Engineer: A lysine on a helix, held between two antibody aspartates, marks this site on the double-strand binding protein from Salasmaviridae. The binder is an antibody Fv, numbered sequentially along each chain.

The target: MAKKITRTITQSHIVVGELQDNQIIEIGSIVEDVKVDEVKALKIIRKAFPERNVLVLEVKIEEGLYEISQDDFVKYGKKVEAPVEEAKESSEEVVA

The starting design: VH: QVQLVQSGAEVKKPGASVKVSCKASGYTFTDFAIHWVRQAPGQGLEWMGWIIPLTGSTNYAQKVQGRVTMTADTSTSTAYMDLRSLRSDDTAVYYCARDEDDGDNEVWGQGTTVTVSS VL: DIVMTQTPLSLSVTPGQPASISCKSSQSIDDGNGISDLYWYLQKPGQPPQLLIYEASNRASGVPDRFSGSGSGTDFTLKISRVEAEDVGIYYCMQDLESPDTFGQGTKVEIK

Co-folded model of the target and the binder:
Amino acid sequence: MAKKITRTITQSHIVVGELQDNQIIEIGSIVEDVKVDEVKALKIIRKAFPERNVLVLEVKIEEGLYEISQDDFVKYGKKVEAPVEEAKESSEEVVA
Amino acid sequence: QVQLVQSGAEVKKPGASVKVSCKASGYTFTDFAIHWVRQAPGQGLEWMGWIIPLTGSTNYAQKVQGRVTMTADTSTSTAYMDLRSLRSDDTAVYYCARDEDDGDNEVWGQGTTVTVSS
Amino acid sequence: DIVMTQTPLSLSVTPGQPASISCKSSQSIDDGNGISDLYWYLQKPGQPPQLLIYEASNRASGVPDRFSGSGSGTDFTLKISRVEAEDVGIYYCMQDLESPDTFGQGTKVEIK
């Protein structure tokens, strides 16, 4: 019986608006592969759209639990050397 | 030059309310969140919440939820913190602060002393 | 809430000597992209706090290079390679990974 490896994948979907002529126009979205709150989202969009009057319309957090068999994980995974003092996060994320 | 200037010291009785102002200059007020942090005498720092001035979106610390209202007036570039039903343990220096921007220093107001005594 | 615990709570340092302050969080404050949402502040007597280090290890603009931050996960350290008289004050760590933002209880640094 094959062992399974699981991981929670978190993404933040930032819906971006722009204030144009006293109206708010949705201009797109940005996906971050981490959880962000509205304040962090604001910083992100200011960098992505410099010199534009942009605002955060919504931050939608999506979490999914993904699994892969251990055999498939080893087959498709990249083996990493993990120095003791540097081994923080070396897992490979797998897609369902 | 980025600057946050706060209103003056207040002395209040328990049960009263206080409204502290924080006027911003030297940057685009609607581009950054404003945080409110307080410090009781001889104590550490306690985060109270933030406001995003452009949208009015807020997030409050649970300890003050229900007693605090944070607002922003974009026409005057001024943020406000209104704390109601004051208690003696609300005695503190209240700071407003603008978020850092990629290592540019956070900017803090000078602080507003609020004393609640019976 | 994420609890931030600083040690020591006070530190008396001979001028020119190094100082080290530890900050431990009750859970990881890494954001999953290799960034730790850990900040260090100095509050000099009678002044508001000022940012020294952002994201665990980056010096804020204008901060002398004798200040350095390190760490990840739950364990973080602020080092001052040579303490000067102007470094006197209370040092706070802070996390902003999860609401509410939380500060350590502070470390008072004195010259002696």

Analyst: That is target Lys40, paired with light Asp37 and Asp96. Its helix also presents Lys43, Arg46 and Lys47 to acidic heavy-chain residues, while CDR-H2 covers target Glu38, Val39 and, on a strand, Leu55. All structures and binding effects here are inferred by computation, not observed.

Engineer: Does heavy T30Y with light D37L improve binding?

Analyst: No, predicted binding is neither better nor worse, so the start remains our reference, the best design so far. In CDR-H1, Thr30 only grazes target Arg46, whereas Tyr30 makes a backbone hydrogen bond to it. In CDR-L1, leucine gives up the salt bridge to target Lys40. The effects may cancel, or both may be small.

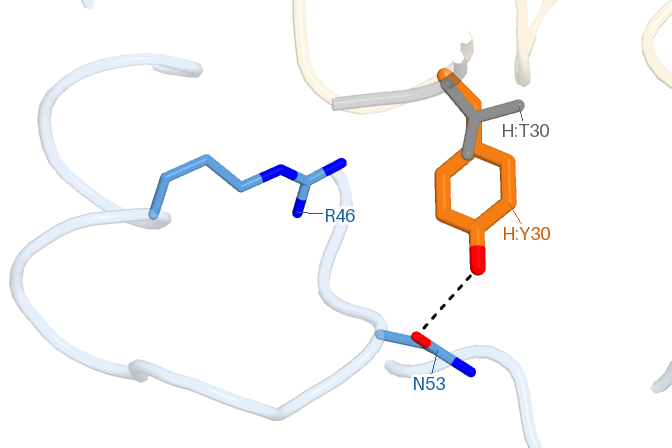
Heavy T30Y near target Arg46 and Asn53, with the old side chain gray, the new one orange and target residues blue. Each close-up shows one of several predicted models, with close polar atoms joined by dashes; the text follows the consensus of the predictions, so the two can differ.

Engineer: How does heavy W50H with light D31M change binding?

Analyst: It erodes predicted binding. Heavy Trp50 lies against target Glu38 and Val39, while light Asp31 just brushes target Val34. Losing the broad tryptophan ring is a plausible cause, but the variant has no reliable modelled placement, and neither mutation is isolated.

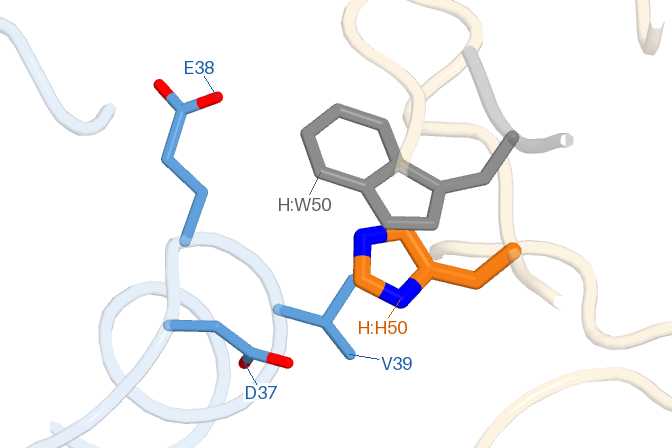
Heavy W50H beside target Asp37, Glu38 and Val39.

Engineer: What should heavy D31E do to complex formation?

Analyst: It is predicted to leave it essentially unaffected. The longer acid in CDR-H1 still rests against target Arg46 but loses the salt bridge. Heavy Phe32 gains packing on that arginine, and heavy Asp102 stops packing against target Lys47. This particular salt bridge seems dispensable.

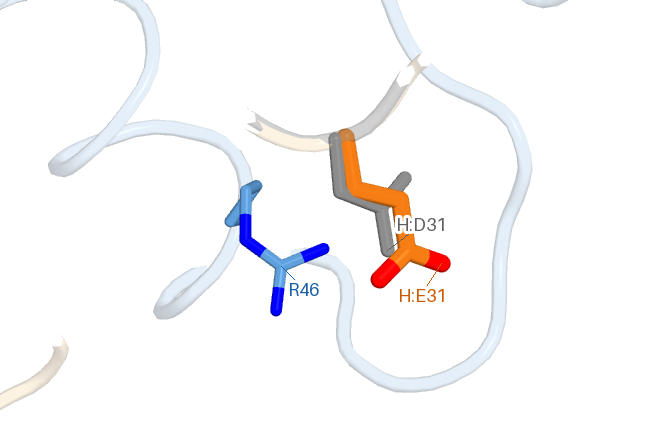
Heavy D31E beside target Arg46.

Engineer: Is heavy L54K an improvement?

Analyst: Yes, a predicted improvement, and it becomes the reference. Leucine at this CDR-H2 position simply packs against target Leu55. Lysine keeps that contact and adds hydrogen bonds to target Asn53 and the backbone of target Val54, so a hydrocarbon stem with a polar tip probably suits this strand. Around target Arg46, heavy Asp101 replaces heavy Asp31 as the salt-bridge partner, and heavy Phe32 adds packing.

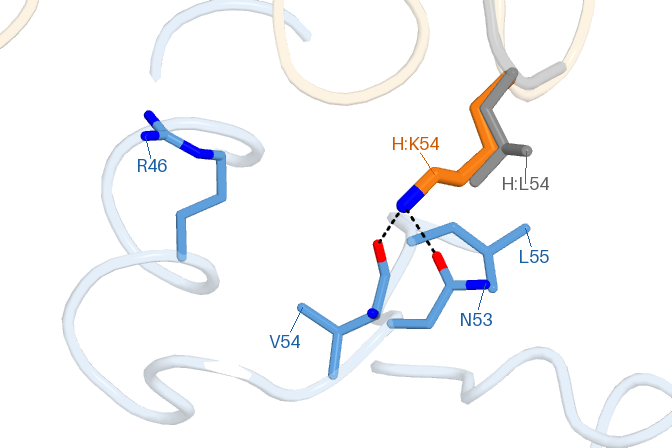
Heavy L54K with target Arg46, Asn53, Val54 and Leu55.

Engineer: Briefly, how does heavy A33V with light L97Y affect binding?

Analyst: It weakens modelled binding. Heavy residue 33 meets target Val39 either way, and light residue 97 in CDR-L3 still hardly reaches target Lys40. Heavy Ile52 loses its contact with Val39, although salt bridges form elsewhere. Valine may crowd a spot sized for alanine, but the contacts give no clear explanation.

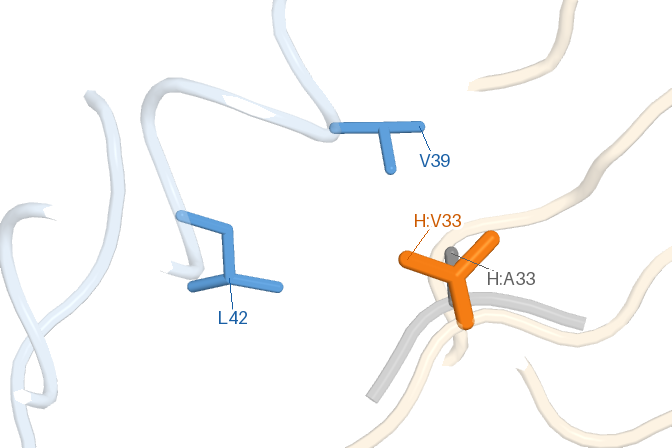
Heavy A33V beside target Val39 and Leu42.

Engineer: What is the prediction for light D37R?

Analyst: Complex formation is predicted to be favoured, and this variant is the new reference. Charge alone suggests otherwise, since arginine abandons a salt bridge with target Lys40 and sits close to both that lysine and target Lys43. However, it packs against Lys40, and heavy Asp99 gains a salt bridge to Lys43. Together these may outweigh the repulsion.

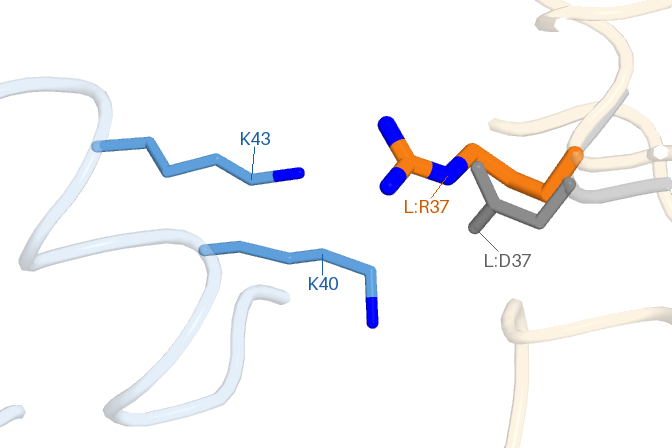
Light D37R beside target Lys40 and Lys43.

Engineer: Does heavy K54L improve on that?

Analyst: No, it is a predicted regression. Leucine retains the contact with target Leu55 but cannot make lysine's hydrogen bonds to target Asn53 and Val54, and heavy Thr55 loses its own packing against Leu55. This supports the idea that the polar tip matters.

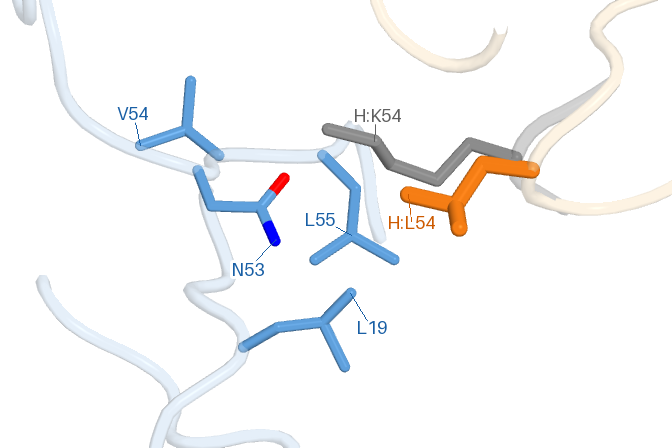
Heavy K54L with target Leu19, Asn53, Val54 and Leu55.

Engineer: How does light N33M change binding?

Analyst: It erodes predicted binding severely. Asn33 in CDR-L1 rests against target Val34, whereas methionine meets target Ala48, with the antibody docked differently. The small polar residue may help maintain the original arrangement in a way the longer, greasier one cannot.

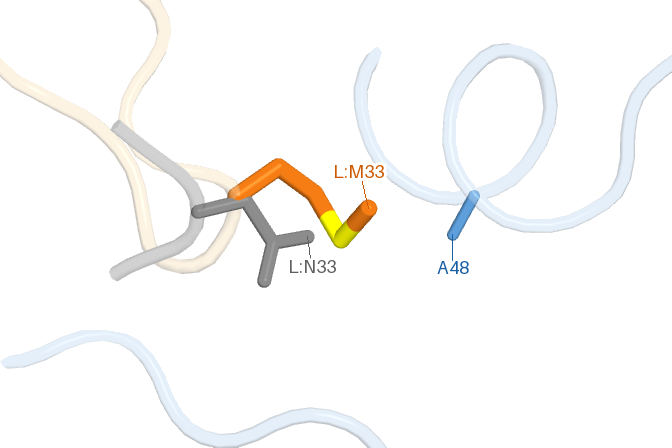
Light N33M near target Ala48, with the old binder laid onto the new pose.

Engineer: What do you expect from heavy E100Y with light D101Y?

Analyst: Complex formation is predicted to be favoured, and both mutations join the reference. In CDR-H3, Tyr100 exchanges glutamate's salt bridge with target Lys43 for a backbone hydrogen bond. In CDR-L3, Asp101 has no lasting partner, but Tyr101 hydrogen-bonds to target Asp37, where a neutral donor plausibly fits better than another acid. Heavy Asp31 also regains its salt bridge to target Arg46. Neither tyrosine can be credited alone.

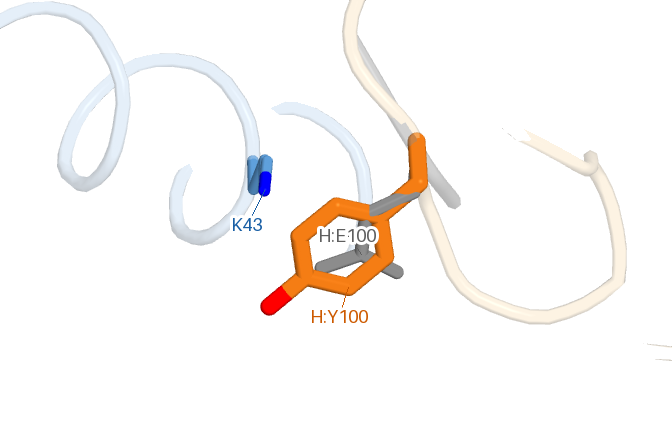
Heavy E100Y beside target Lys43.

Engineer: Does heavy T55N represent an improvement?

Analyst: No, computed binding is about the same, so threonine stays. It packs against target Leu55, whereas asparagine hydrogen-bonds to target Glu38 and the backbone of target Val56. Meanwhile, neighbouring heavy Lys54 loses its bond to the target Val54 backbone, so this looks like an even trade.

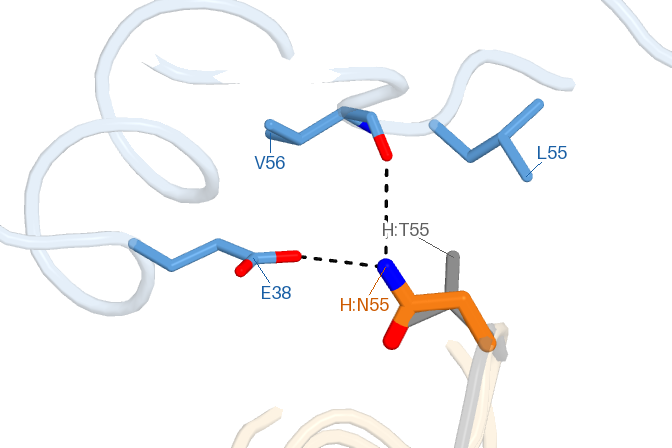
Heavy T55N with target Glu38, Leu55 and Val56.

Engineer: What does heavy K54Y with light Y101G do to binding?

Analyst: It sharply reduces predicted binding. Heavy Tyr54 lies against target Leu19 and Leu55 but lacks lysine's hydrogen bonds to target Asn53 and Val54. Light Gly101 has no side chain to reach target Asp37. Losing polar contacts at two separate places probably explains the drop, though each one's share is unknown.

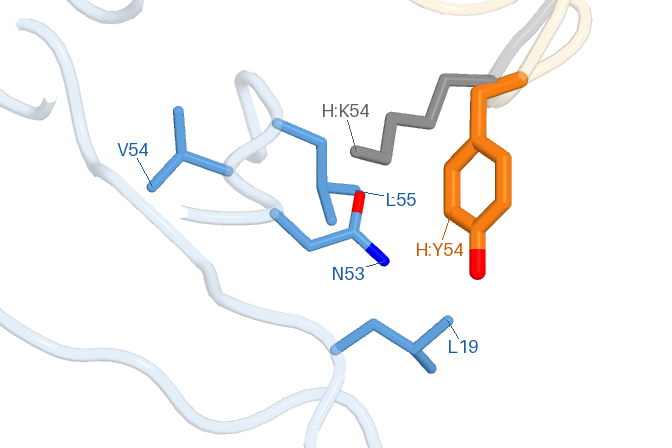
Heavy K54Y with target Leu19, Asn53, Val54 and Leu55.

Engineer: How should complex formation respond to heavy S57T?

Analyst: It is predicted to be largely unaffected. Ser57 in CDR-H2 hydrogen-bonds to target Glu38, while threonine, despite its own hydroxyl, scarcely contacts it. That bond appears to contribute little, perhaps because water can replace it.

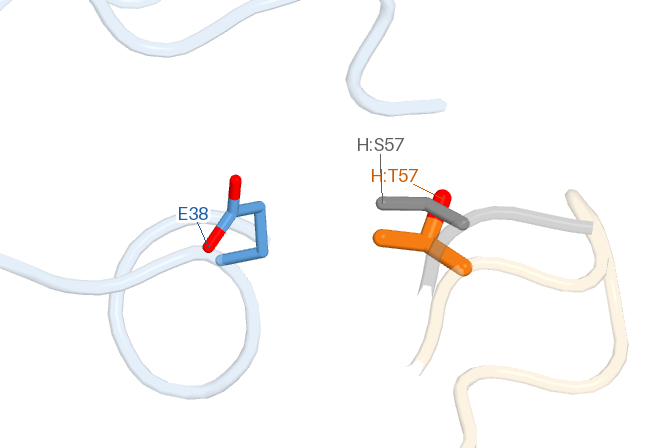
Heavy S57T beside target Glu38.

Engineer: Is heavy S57H better than the reference?

Analyst: No, it is neither better nor worse in the predictions. Histidine keeps the hydrogen bond to target Glu38 and adds packing there. Heavy His35 and Ile52 also gain contact with target Val39, and Ile52 with target Leu42. The extra contacts bring no evident benefit.

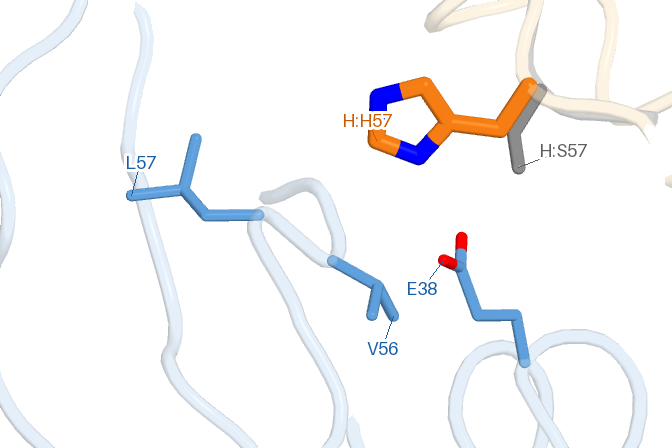
Heavy S57H with target Glu38, Val56 and Leu57.

Engineer: And how does heavy S57Y change binding?

Analyst: It leaves predicted binding about as it is, and serine stays. In place of the bond to target Glu38, tyrosine reaches target Leu57, lying against it and hydrogen-bonding to its backbone. The position seems to tolerate quite different sizes and partners.

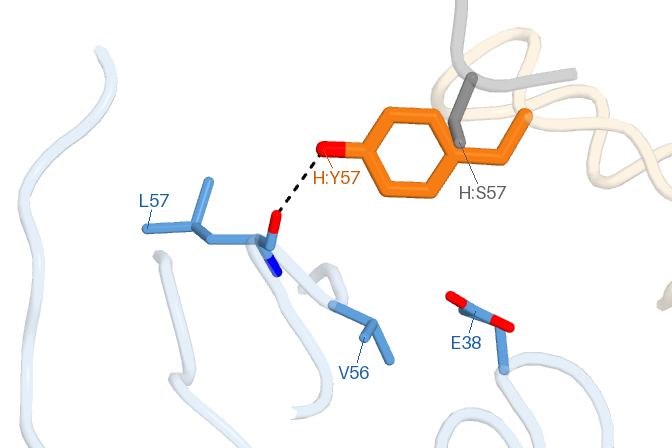
Heavy S57Y with target Glu38, Val56 and Leu57.

Engineer: What is the outcome for heavy K54Q with light R37Y?

Analyst: Complex formation is predicted to be disfavoured. Heavy Gln54 still touches target Leu55, but hydrogen-bonds to target Arg46 instead of Asn53 and Val54, and heavy Asp101 loses its salt bridge to that arginine. Light Tyr37 keeps the packing against target Lys40 without the like charge. The lost lysine bonds are a plausible cause, though the light mutation may contribute.

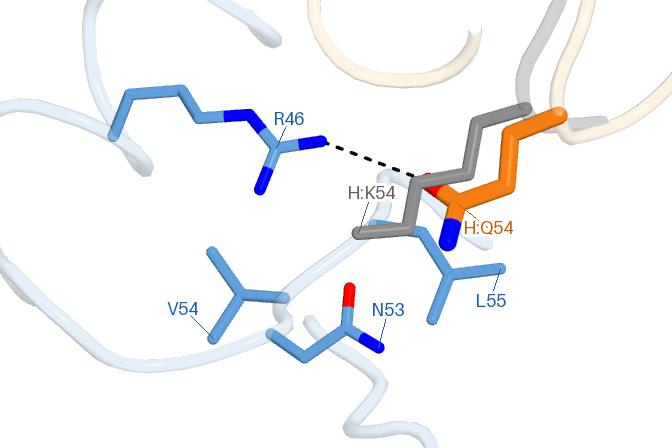
Heavy K54Q with target Arg46, Asn53, Val54 and Leu55.

Engineer: Does heavy K54L with heavy D99I improve binding?

Analyst: No, it is a large predicted regression. Leu54 again keeps only the packing against target Leu55. In CDR-H3, Ile99 gives up the salt bridge to target Lys43 and finds no stable contact. Heavy Asp101 switches from target Arg46 to Lys43, and heavy Asp102 loses its bridge to target Lys47. The drop exceeds that of K54L alone, suggesting that Asp99 helps organise the loop's charge pairs, although the references differ.

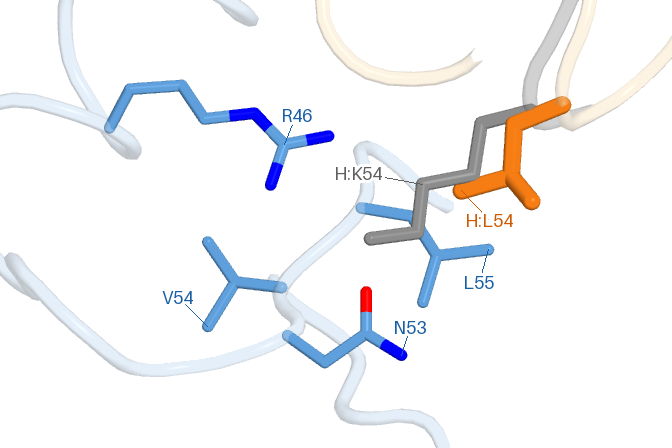
Heavy K54L with target Arg46, Asn53, Val54 and Leu55.

Engineer: Which design is best overall?

Analyst: The one carrying heavy L54K and E100Y with light D37R and D101Y. Its predicted binding is far better than the start's, and its interface is modelled with confidence.

Its sequence: VH: QVQLVQSGAEVKKPGASVKVSCKASGYTFTDFAIHWVRQAPGQGLEWMGWIIPKTGSTNYAQKVQGRVTMTADTSTSTAYMDLRSLRSDDTAVYYCARDYDDGDNEVWGQGTTVTVSS VL: DIVMTQTPLSLSVTPGQPASISCKSSQSIDDGNGISRLYWYLQKPGQPPQLLIYEASNRASGVPDRFSGSGSGTDFTLKISRVEAEDVGIYYCMQDLESPYTFGQGTKVEIK

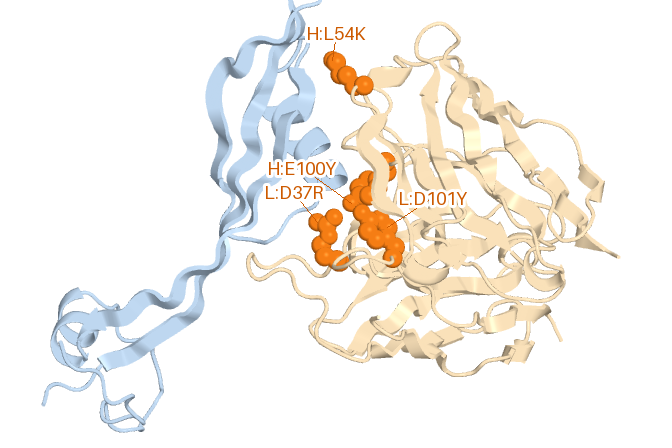
The whole final complex, with the target pale blue, the binder pale orange and side chains that differ from the start as orange spheres.

Engineer: What does this target want from a binder?

Analyst: The predictions favour lysine at heavy 54, packing against target Leu55 while bonding to Asn53 and the Val54 backbone. They favour arginine at light 37 against target Lys40 despite the like charge, with light Asp96 supplying that lysine's salt bridge. Tyrosines at heavy 100 and light 101 are favoured as a pair, engaging target Lys43 and Asp37.

Around these, the best model keeps heavy Asp99, Asp101 and Asp102 opposite target Lys43, Arg46 and Lys47, the large heavy Trp50 and small heavy Ala33 on target Val39, and light Asn33 on target Val34. Heavy 31, 55 and 57 tolerate the substitutions tried, without gain.

The predictions argue directly against leucine at heavy 54 and methionine at light 33. From paired mutations only, they also caution against tyrosine or glutamine at heavy 54, shrinking heavy Trp50 or light Tyr101, enlarging heavy Ala33, and replacing heavy Asp99 with a hydrophobic side chain.